Substitutions in an antibody Fv against a bacterial STAS/SEC14 domain-containing protein

How do you cover a surface on which greasy side chains sit right beside charged ones? That was the problem posed by this site on a bacterial STAS/SEC14 domain-containing protein, where aromatic and aliphatic residues share helices and loops with lysines. Burying hydrocarbon is generally favorable, but taking water away from a charge costs energy unless a partner replaces it.

The target sequence: MIDLIDIGIDDALAFRVEGSITKDEMTTVLNHAREKIEAHDTIVLFEQIDSFGSVEMGALVEEFKYLFEVGISNIRKAAVLTDKKWVTKVVALEDKVFKSIEMKCFPISEREAAIAFLREA

The starting Fv: VH: QVQLQQSGPRLVRPSQTLSLTCAISGDSIKKSASFWSWIRQSPSRGLEWLGRTLYLYGSVNEYAVSVKSRITVNPDTSRNQFTLQLNSVTPEDTALYYCARSLDLFSPAALGYWGQGTLVTVSS VL: QSALTQPASVSGSPGQSITISCTGTSSNIGYSKDVTWYQQHPDKAPKVLLYYVNKRPSGVSSRFSGSKSGNTASLTISGLQAEDQADYHCSSETRDDDPVFGGGTKLTVL

The two are predicted to dock like this:
């Protein structure tokens, strides 16, 4: 399951992943991402990852890389909420590699800290 | 077909370092976005996960708490292989050692491809 | 000491159904979606039967099915066959992402 969520930030793309992701769910999120980029020039990402499952259209990591490739200048900050320590290490590695995007990982319990991070200039 | 071929010494003396290599064919450690693990099996402990590496834009390594102070897992993307080093071995490290690959990036605990196994004896 | 508890042995006759349990805690099976079952014949590497509780890899018979309730996962083998005689291992993931295994179950087909 991947669902769009509202975090109260107009130029944010926010979603939650739990278990398996269908093609239709992925398509919905991608269309919303394109709409946000078109409306705001630059956006922030809020990604909550509760758990993984099977993915019909490929890896969630590949989808994250796609967003970087088509609009690395269109994404200025990303917050990844997860308790998965391997994901935390991947985010730390990507933050060092992709210097145009400020990336930070938060425990799932620290939603407010993640939102505050995204609101900072 | 993905194949994992193990190599390394089968006898190691106590206090020395156990070193094993897993060579990969039919897949690429640099490109597959999969977890590459070492597991061992003994009559007293059963199956025991030791550690893993994930290679993306660099390596991400994770180690079991029981061996974390003594273990290193290294990917070698140029030779398409990954290695296990276990320092300061004792006879309790005697086991059948396996390398394995996850089914995919989102199934890190589902080890779908296994090496042939290497029985390593730690004895003086 | 295995993190997950399995019965040491189970037996059944050809054509019967049997179930193998795997019991953990709220910190592994009770938490994780990632429950994997392996079949291991003598002198061979383990083979994945099921992952994510009940997903079958390509080539695995539909006679193998899985379920989870609370802290216990179950492997069910229907239409038991002689070649099903093997060791069966469960695994899960802890909150710290560490894979953990059960002690294994020897299945005997009588």
């Amino acid at each position: 399951m991947i669902d769009l969520i509202d975090i109260g930030i107009d130029d944010a793309l926010a979603f939650r992943v739990e278990g398996s992701i269908t093609k239709d769910e992925m398509t919905t999120v991608l269309n919303h991402a394109r709409e946000k980029i078109e409306a705001h020039d630059t956006i922030v990402l809020f990604e909550q990852i509760d758990s993984f499952g099977s993915v019909e259209m490929g890896a969630l990591v590949e989808e994250f890389k796609y967003l970087f490739e088509v609009g690395i200048s269109n994404i200025r900050k990303a917050a990844v909420l997860t308790d998965k320590k391997w994901v935390t290490k991947v985010v730390a590695l990507e933050d060092k590699v992709f210097k145009s995007i400020e990336m930070k990982c938060f425990p799932i319990s620290e939603r407010e800290a993640a939102i505050a991070f995204l609101r900072e200039a | 077909q993905v194949q994992l071929q193990q190599s390394g010494p089968r006898l190691v003396r106590p206090s020395q370092t156990l070193s094993l290599t897993c060579a990969i064919s039919g897949d690429s450690i640099k490109k597959s976005a999969s977890f590459w693990s070492w597991i061992r099996q003994s009559p007293s402990r059963g199956l025991e996960w030791l550690g893993r590496t994930l290679y993306l834009y660099g390596s991400v390594n994770e180690y079991a708490v029981s061996v974390k102070s003594r273990i290193t897992v290294n990917p070698d993307t140029s030779r398409n292989q990954f290695t296990l080093q276990l320092n300061s071995v004792t006879p309790e490290d005697t086991a059948l050692y396996y390398c394995a690959r996850s089914l995919d990036l989102f199934s890190p605990a589902a080890l779908g491809y296994w090496g042939q196994g290497t029985l390593v004896t730690v004895s003086s | 000491q295995s993190a997950l508890t399995q019965p040491a042995s189970v037996s059944g006759s050809p054509g019967q159904s049997i179930t193998i349990s795997c019991t953990g805690t709220s910190s592994n099976i009770g938490y994780s979606k990632d429950v994997t079952w392996y079949q291991q014949h003598p002198d061979k590497a383990p083979k994945v039967l099921l992952y994510y509780v009940n997903k079958r890899p390509s080539g695995v018979s539909s006679r193998f099915s899985g379920s989870k309730s609370g802290n216990t996962a179950s492997l069910t083998i229907s239409g038991l066959q002689a070649e099903d005689q093997a060791d069966y291992h469960c695994s899960s993931e802890t909150r710290d992402d560490d894979p953990v295994f059960g002690g294994g179950t020897k299945l005997t087909v009588l």

All structures and outcomes here were predicted by computation, and none was tested at the bench. HC and LC mark the binder's heavy and light chains, numbered sequentially rather than by an antibody scheme. Each mutant was built on, and compared with, the incumbent, meaning the best design up to that point.

The first mutant, HC L54P + LC E93D, was predicted to be a worse binder. HC Leu54, in CDR-H2, had rested against target Trp86, and LC Glu93, in CDR-L3, had formed a salt bridge with target Lys84. The mutant could not be placed reliably, so its contacts were unknown. Proline may have distorted the loop, or the shorter aspartate may have fallen short of the lysine. The starting design stayed.

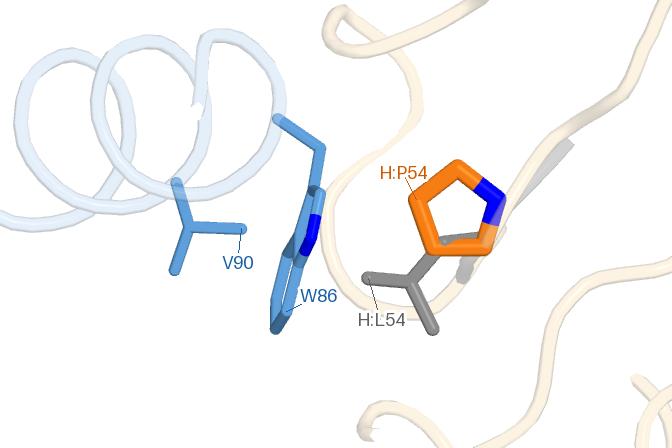
HC L54P overlaid on the earlier pose near target Trp86 and Val90, with the old side chain gray, the new one orange and target residues blue. Dashes in these pictures mark polar contacts in a single prediction; a bond that most other predictions lack is treated as absent in the text.

HC F106Y + LC D97W likely made the Fv a looser binder than the incumbent and was dropped. HC Phe106, in CDR-H3, had nestled among target Phe52, Val55, Leu60 and Val61. LC Asp97, in CDR-L3, had paired with target Lys84 and hydrogen-bonded to the Lys85 backbone. No trustworthy pose emerged, but a hydroxyl in a greasy patch and the loss of a well-partnered carboxylate were both plausible costs.

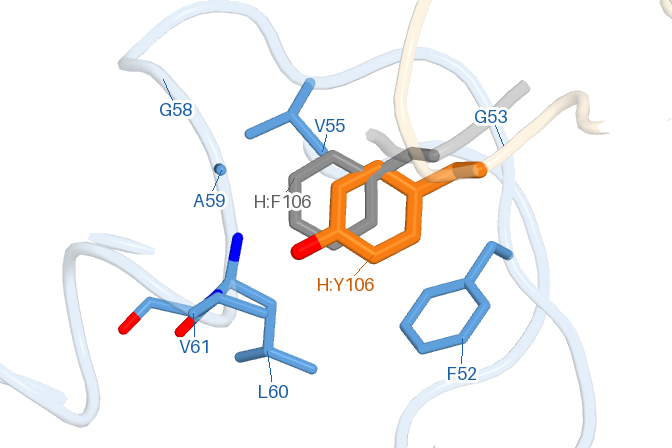
HC F106Y overlaid on the earlier pose, with target Phe52, Val55, Leu60 and Val61.

Against the target, LC D34E + LC Y52F made for a far better predicted binder, which became the incumbent. LC Tyr52, in CDR-L2, had lain against target Phe52 and Gly53 and hydrogen-bonded to the backbone of the former. Phenylalanine kept the packing without that bond. LC position 34, in CDR-L1, had no stable contact before or after, and HC Phe106 lost touch with target Val61. Perhaps the hydroxyl had cost more to desolvate than its bond repaid, but the contacts did not explain so large a gain, and neither substitution was tested alone.

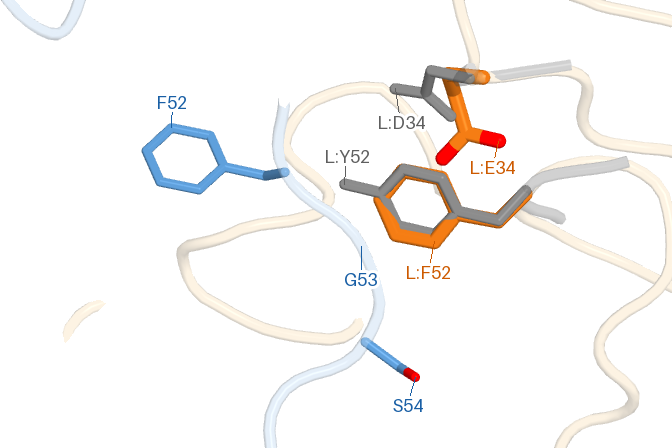
LC Y52F and LC D34E, with target Phe52, Gly53 and Ser54.

Predicted affinity for HC P108G + LC Y51E was severely compromised, and the incumbent stood. HC Pro108, in CDR-H3, had leaned on target Trp86, whereas glycine made no lasting contact. Neither tyrosine nor glutamate at LC framework position 51 engaged the target. The Fv shifted, bringing HC Asp104 against target Ser54 but separating HC Leu105 from target Trp86, LC Lys33 from target Ser51, and LC Phe52 from target Phe52. The proline ring may have supplied both a packing surface and loop rigidity.

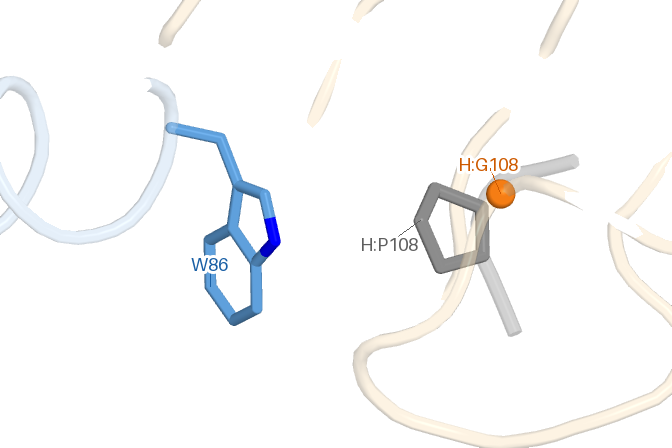
HC P108G beside target Trp86.

HC F106W + LC R95N came out as probably a much worse binder in the model and was discarded. HC Phe106 had contacted target Phe52 and Val55, while LC Arg95, in CDR-L3, had only grazed target Asp83. The larger indole may not have fitted where the phenyl ring had, although without a dependable pose this remained a guess.

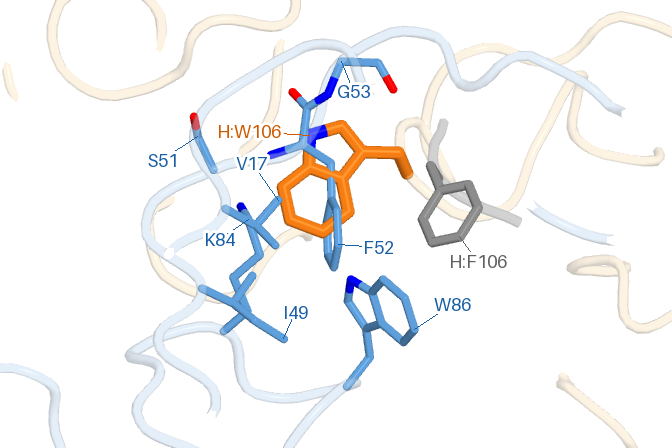
HC F106W overlaid on the earlier pose, with target residues including Phe52, Gly53 and Trp86.

HC F35W + LC K55N was expected to bind more tightly than the incumbent and replaced it. HC position 35, in CDR-H1, stayed against target Trp86, now with a broader ring. LC position 55, in CDR-L2, only brushed target Ser20 and Ser54 in either form. Elsewhere, HC Val60 reached target Leu93 and LC Asp97 gained a hydrogen bond to the target Trp86 backbone, while HC Leu56 and HC Leu105 eased off target Val90 and Trp86, respectively. Better aromatic packing was a reasonable inference, though removing the lysine's charge could also have helped.

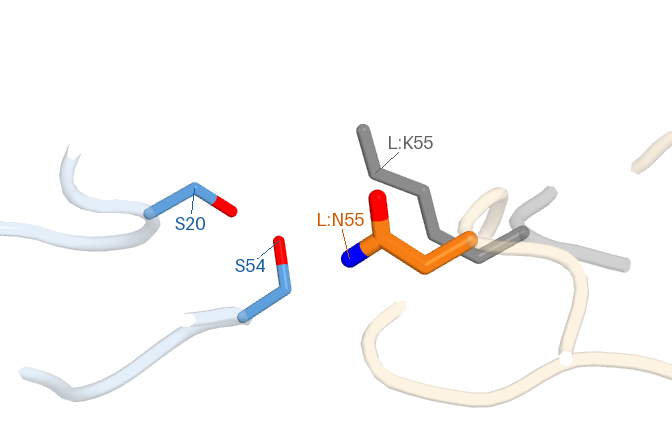
LC K55N near target Ser20 and Ser54.

LC F52L + LC D97W made for a far worse binder in the prediction and was not kept. LC Phe52 had covered target Phe52 and Gly53. LC Asp97 had held target Lys84 by a salt bridge and the backbone of Lys85 and Trp86 by hydrogen bonds. The new binding mode was uncertain, but leucine lacks a flat aromatic face and tryptophan cannot form a salt bridge, so either loss could have mattered.

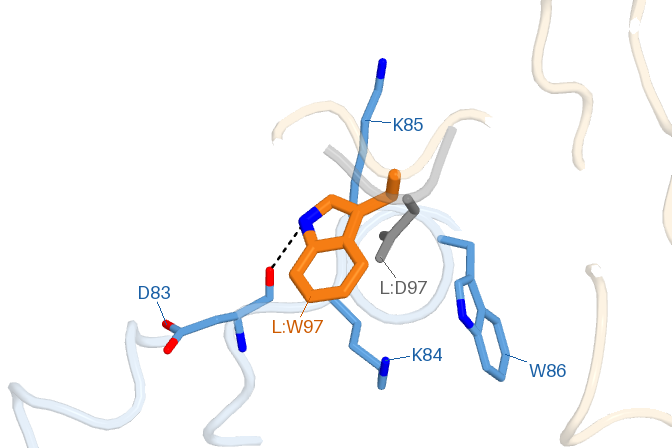
LC D97W with target Asp83, Lys84, Lys85 and Trp86.

For HC Y57N + LC R95S, computed affinity was compromised, leaving the incumbent in place. HC Tyr57, in CDR-H2, had lain across target Val97 and Phe98, whereas asparagine scarcely reached Val97. Serine gave up the faint contact between LC Arg95 and target Asp83. The backbone hydrogen bond from HC Asn61 to target Lys89 also disappeared, as did the salt bridge from LC Asp97 to target Lys84. A small amide was presumably poor cover for that hydrophobic patch.

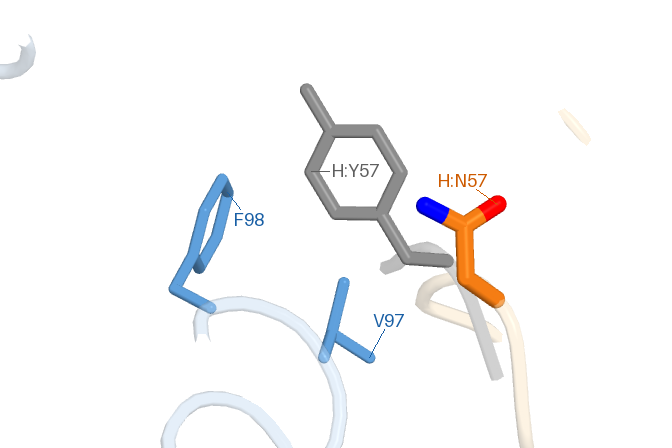
HC Y57N with target Val97 and Phe98.

HC G58L + LC F52I was modelled as a much worse binder and set aside. HC Gly58, in CDR-H2, had skimmed target Leu93, and the LC Phe52 ring had sat on target Phe52 and Gly53. No reliable pose was available to show what replaced those contacts. CDR-H2 may have needed glycine's backbone freedom, or branched isoleucine may have fitted the target loop poorly.

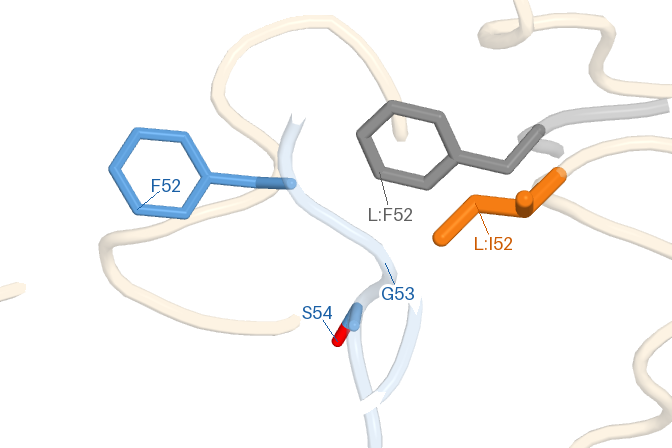
LC F52I with target Phe52, Gly53 and Ser54.

HC L105N + HC P108W was predicted to make the Fv a far looser binder, so the incumbent held. In CDR-H3, Leu105 had lightly touched target Trp86 and Pro108 had pressed against it. Both new residues contacted target Met57, with HC Asn105 making backbone-to-backbone hydrogen bonds to target Met57 and Gly58, and HC Trp108 still meeting Trp86. However, the pose moved. HC Phe106 and LC Phe52 both left target Phe52, which met LC Ser32 instead, and LC Lys33 came close to the like charge of target Lys84. The new contacts apparently did not repay the lost aromatic packing.

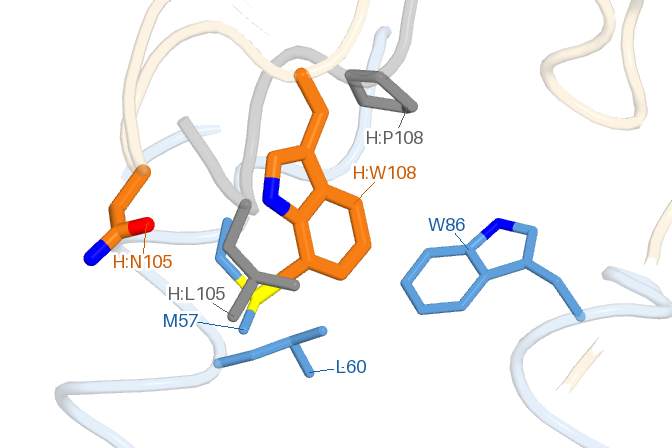
HC P108W and HC L105N, with the old binder overlaid on the new pose near target Met57, Leu60 and Trp86.

Against the target, HC K31T + HC F106G made for a worse predicted binder and was not carried forward. HC position 31, in CDR-H1, had no persistent contact either way. Without its ring, HC position 106 lost target Val55 and only skirted Phe52, Gly53 and Trp86. New contacts elsewhere, with target Val90, Glu94 and Ser54, seemingly could not make up for the vacated space.

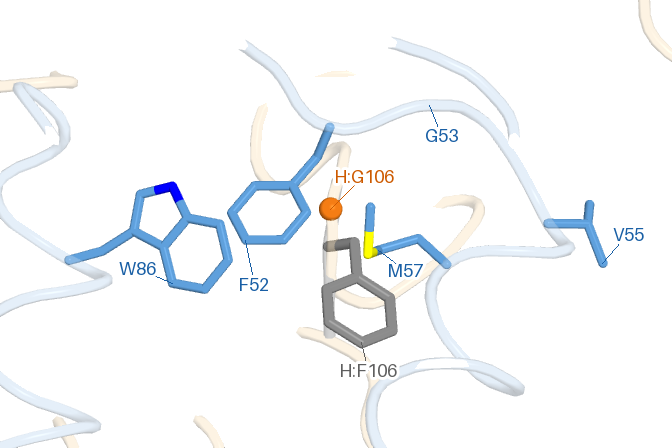
HC F106G with target Phe52, Gly53, Val55, Met57 and Trp86.

Predicted affinity for HC V60I + HC L105F was improved, and this mutant became the incumbent. HC Ile60, in CDR-H2, kept valine's contacts with target Lys89, Val90 and Leu93. HC Phe105 settled against target Trp86 and Val90, where leucine had hardly reached Trp86. Fuller hydrophobic packing, from either substitution or both, probably outweighed the loss of the backbone hydrogen bond between HC Asn61 and target Lys89.

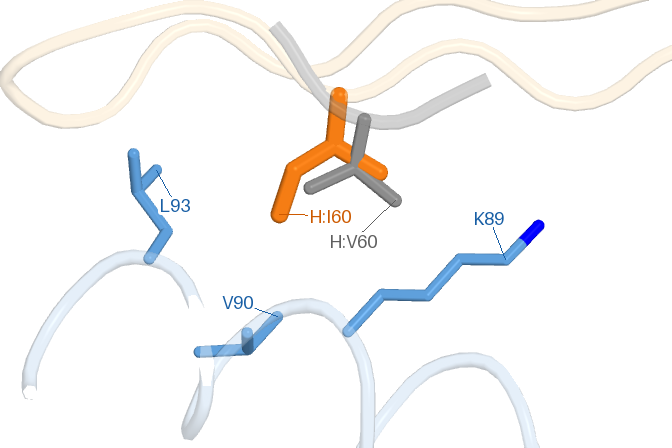
HC V60I with target Lys89, Val90 and Leu93.

HC G58R + HC F106L was computed to be a much worse binder and was rejected. HC Arg58 made firmer contact with target Leu93 than glycine had, but put a positive charge near target Lys96. HC Leu106 kept target Phe52 and lost Val55, and HC Tyr57 came off target Phe98. Since the earlier mutant with glycine at HC position 106 had suffered less, the arginine may well have shared the blame.

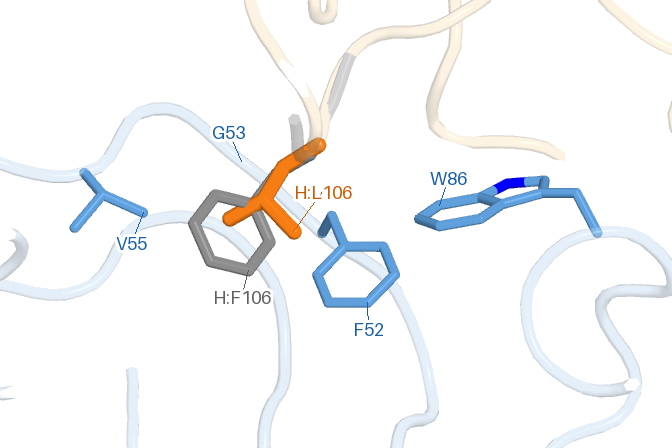
HC F106L with target Phe52, Gly53, Val55 and Trp86.

HC S34A + HC L56Y left predicted binding neither appreciably tighter nor looser, so the incumbent remained. HC position 34, in CDR-H1, made no steady contact in either form. In CDR-H2, HC Leu56 had just brushed target Val90 and Leu93, whereas tyrosine lay against Val90 and Glu94 and hydrogen-bonded to the latter. The added contacts brought no clear benefit, perhaps because the bond merely replaced one to water.

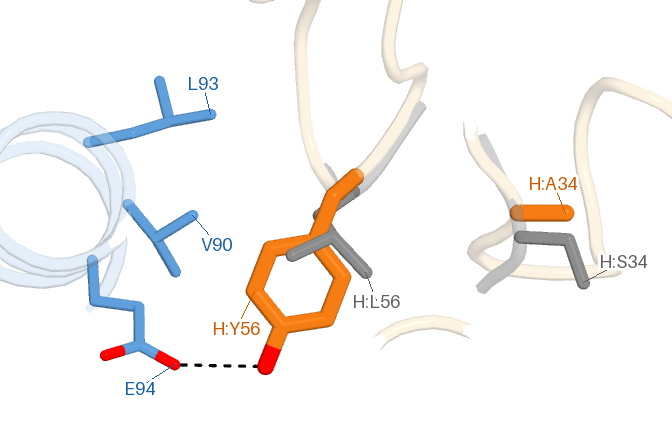
HC L56Y and HC S34A, with target Val90, Leu93 and Glu94.

The best design overall carried HC F35W + HC V60I + HC L105F + LC D34E + LC Y52F + LC K55N. It was predicted to bind far better than the start, with a confidently modelled interface.

Its sequence: VH: QVQLQQSGPRLVRPSQTLSLTCAISGDSIKKSASWWSWIRQSPSRGLEWLGRTLYLYGSINEYAVSVKSRITVNPDTSRNQFTLQLNSVTPEDTALYYCARSLDFFSPAALGYWGQGTLVTVSS VL: QSALTQPASVSGSPGQSITISCTGTSSNIGYSKEVTWYQQHPDKAPKVLLYFVNNRPSGVSSRFSGSKSGNTASLTISGLQAEDQADYHCSSETRDDDPVFGGGTKLTVL

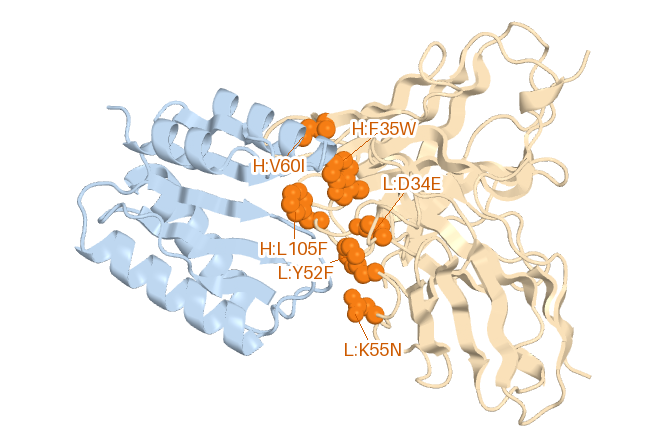
The final complex, with the target pale blue, the binder pale orange and side chains that differ from the start as orange spheres.

The predictions favored a binder that met this target's hydrophobic patches with rings and its lysines with acids. Target Trp86 was surrounded by HC Trp35, Phe105 and Pro108, while the loop around target Phe52 was best served by plain phenyl rings at HC 106 and LC 52. An aliphatic side chain at HC 60 covered target Val90 and Leu93, and HC Tyr57 covered target Val97 and Phe98. The salt bridges ran from LC Glu93 and Asp97 to target Lys84, from LC Asp96 to target Lys85, and from HC Glu62 to target Lys89.

The predictions argued against replacing HC Phe106, Pro108 or Gly58, putting proline at HC 54, shrinking HC Tyr57, making LC 52 aliphatic, or shortening or removing the acids facing target Lys84. Because substitutions always came in pairs, each of these preferences was an inference. More broadly, the modelled gains came from conservative changes at the interface, and extra hydrogen bonds did not by themselves make a better predicted binder.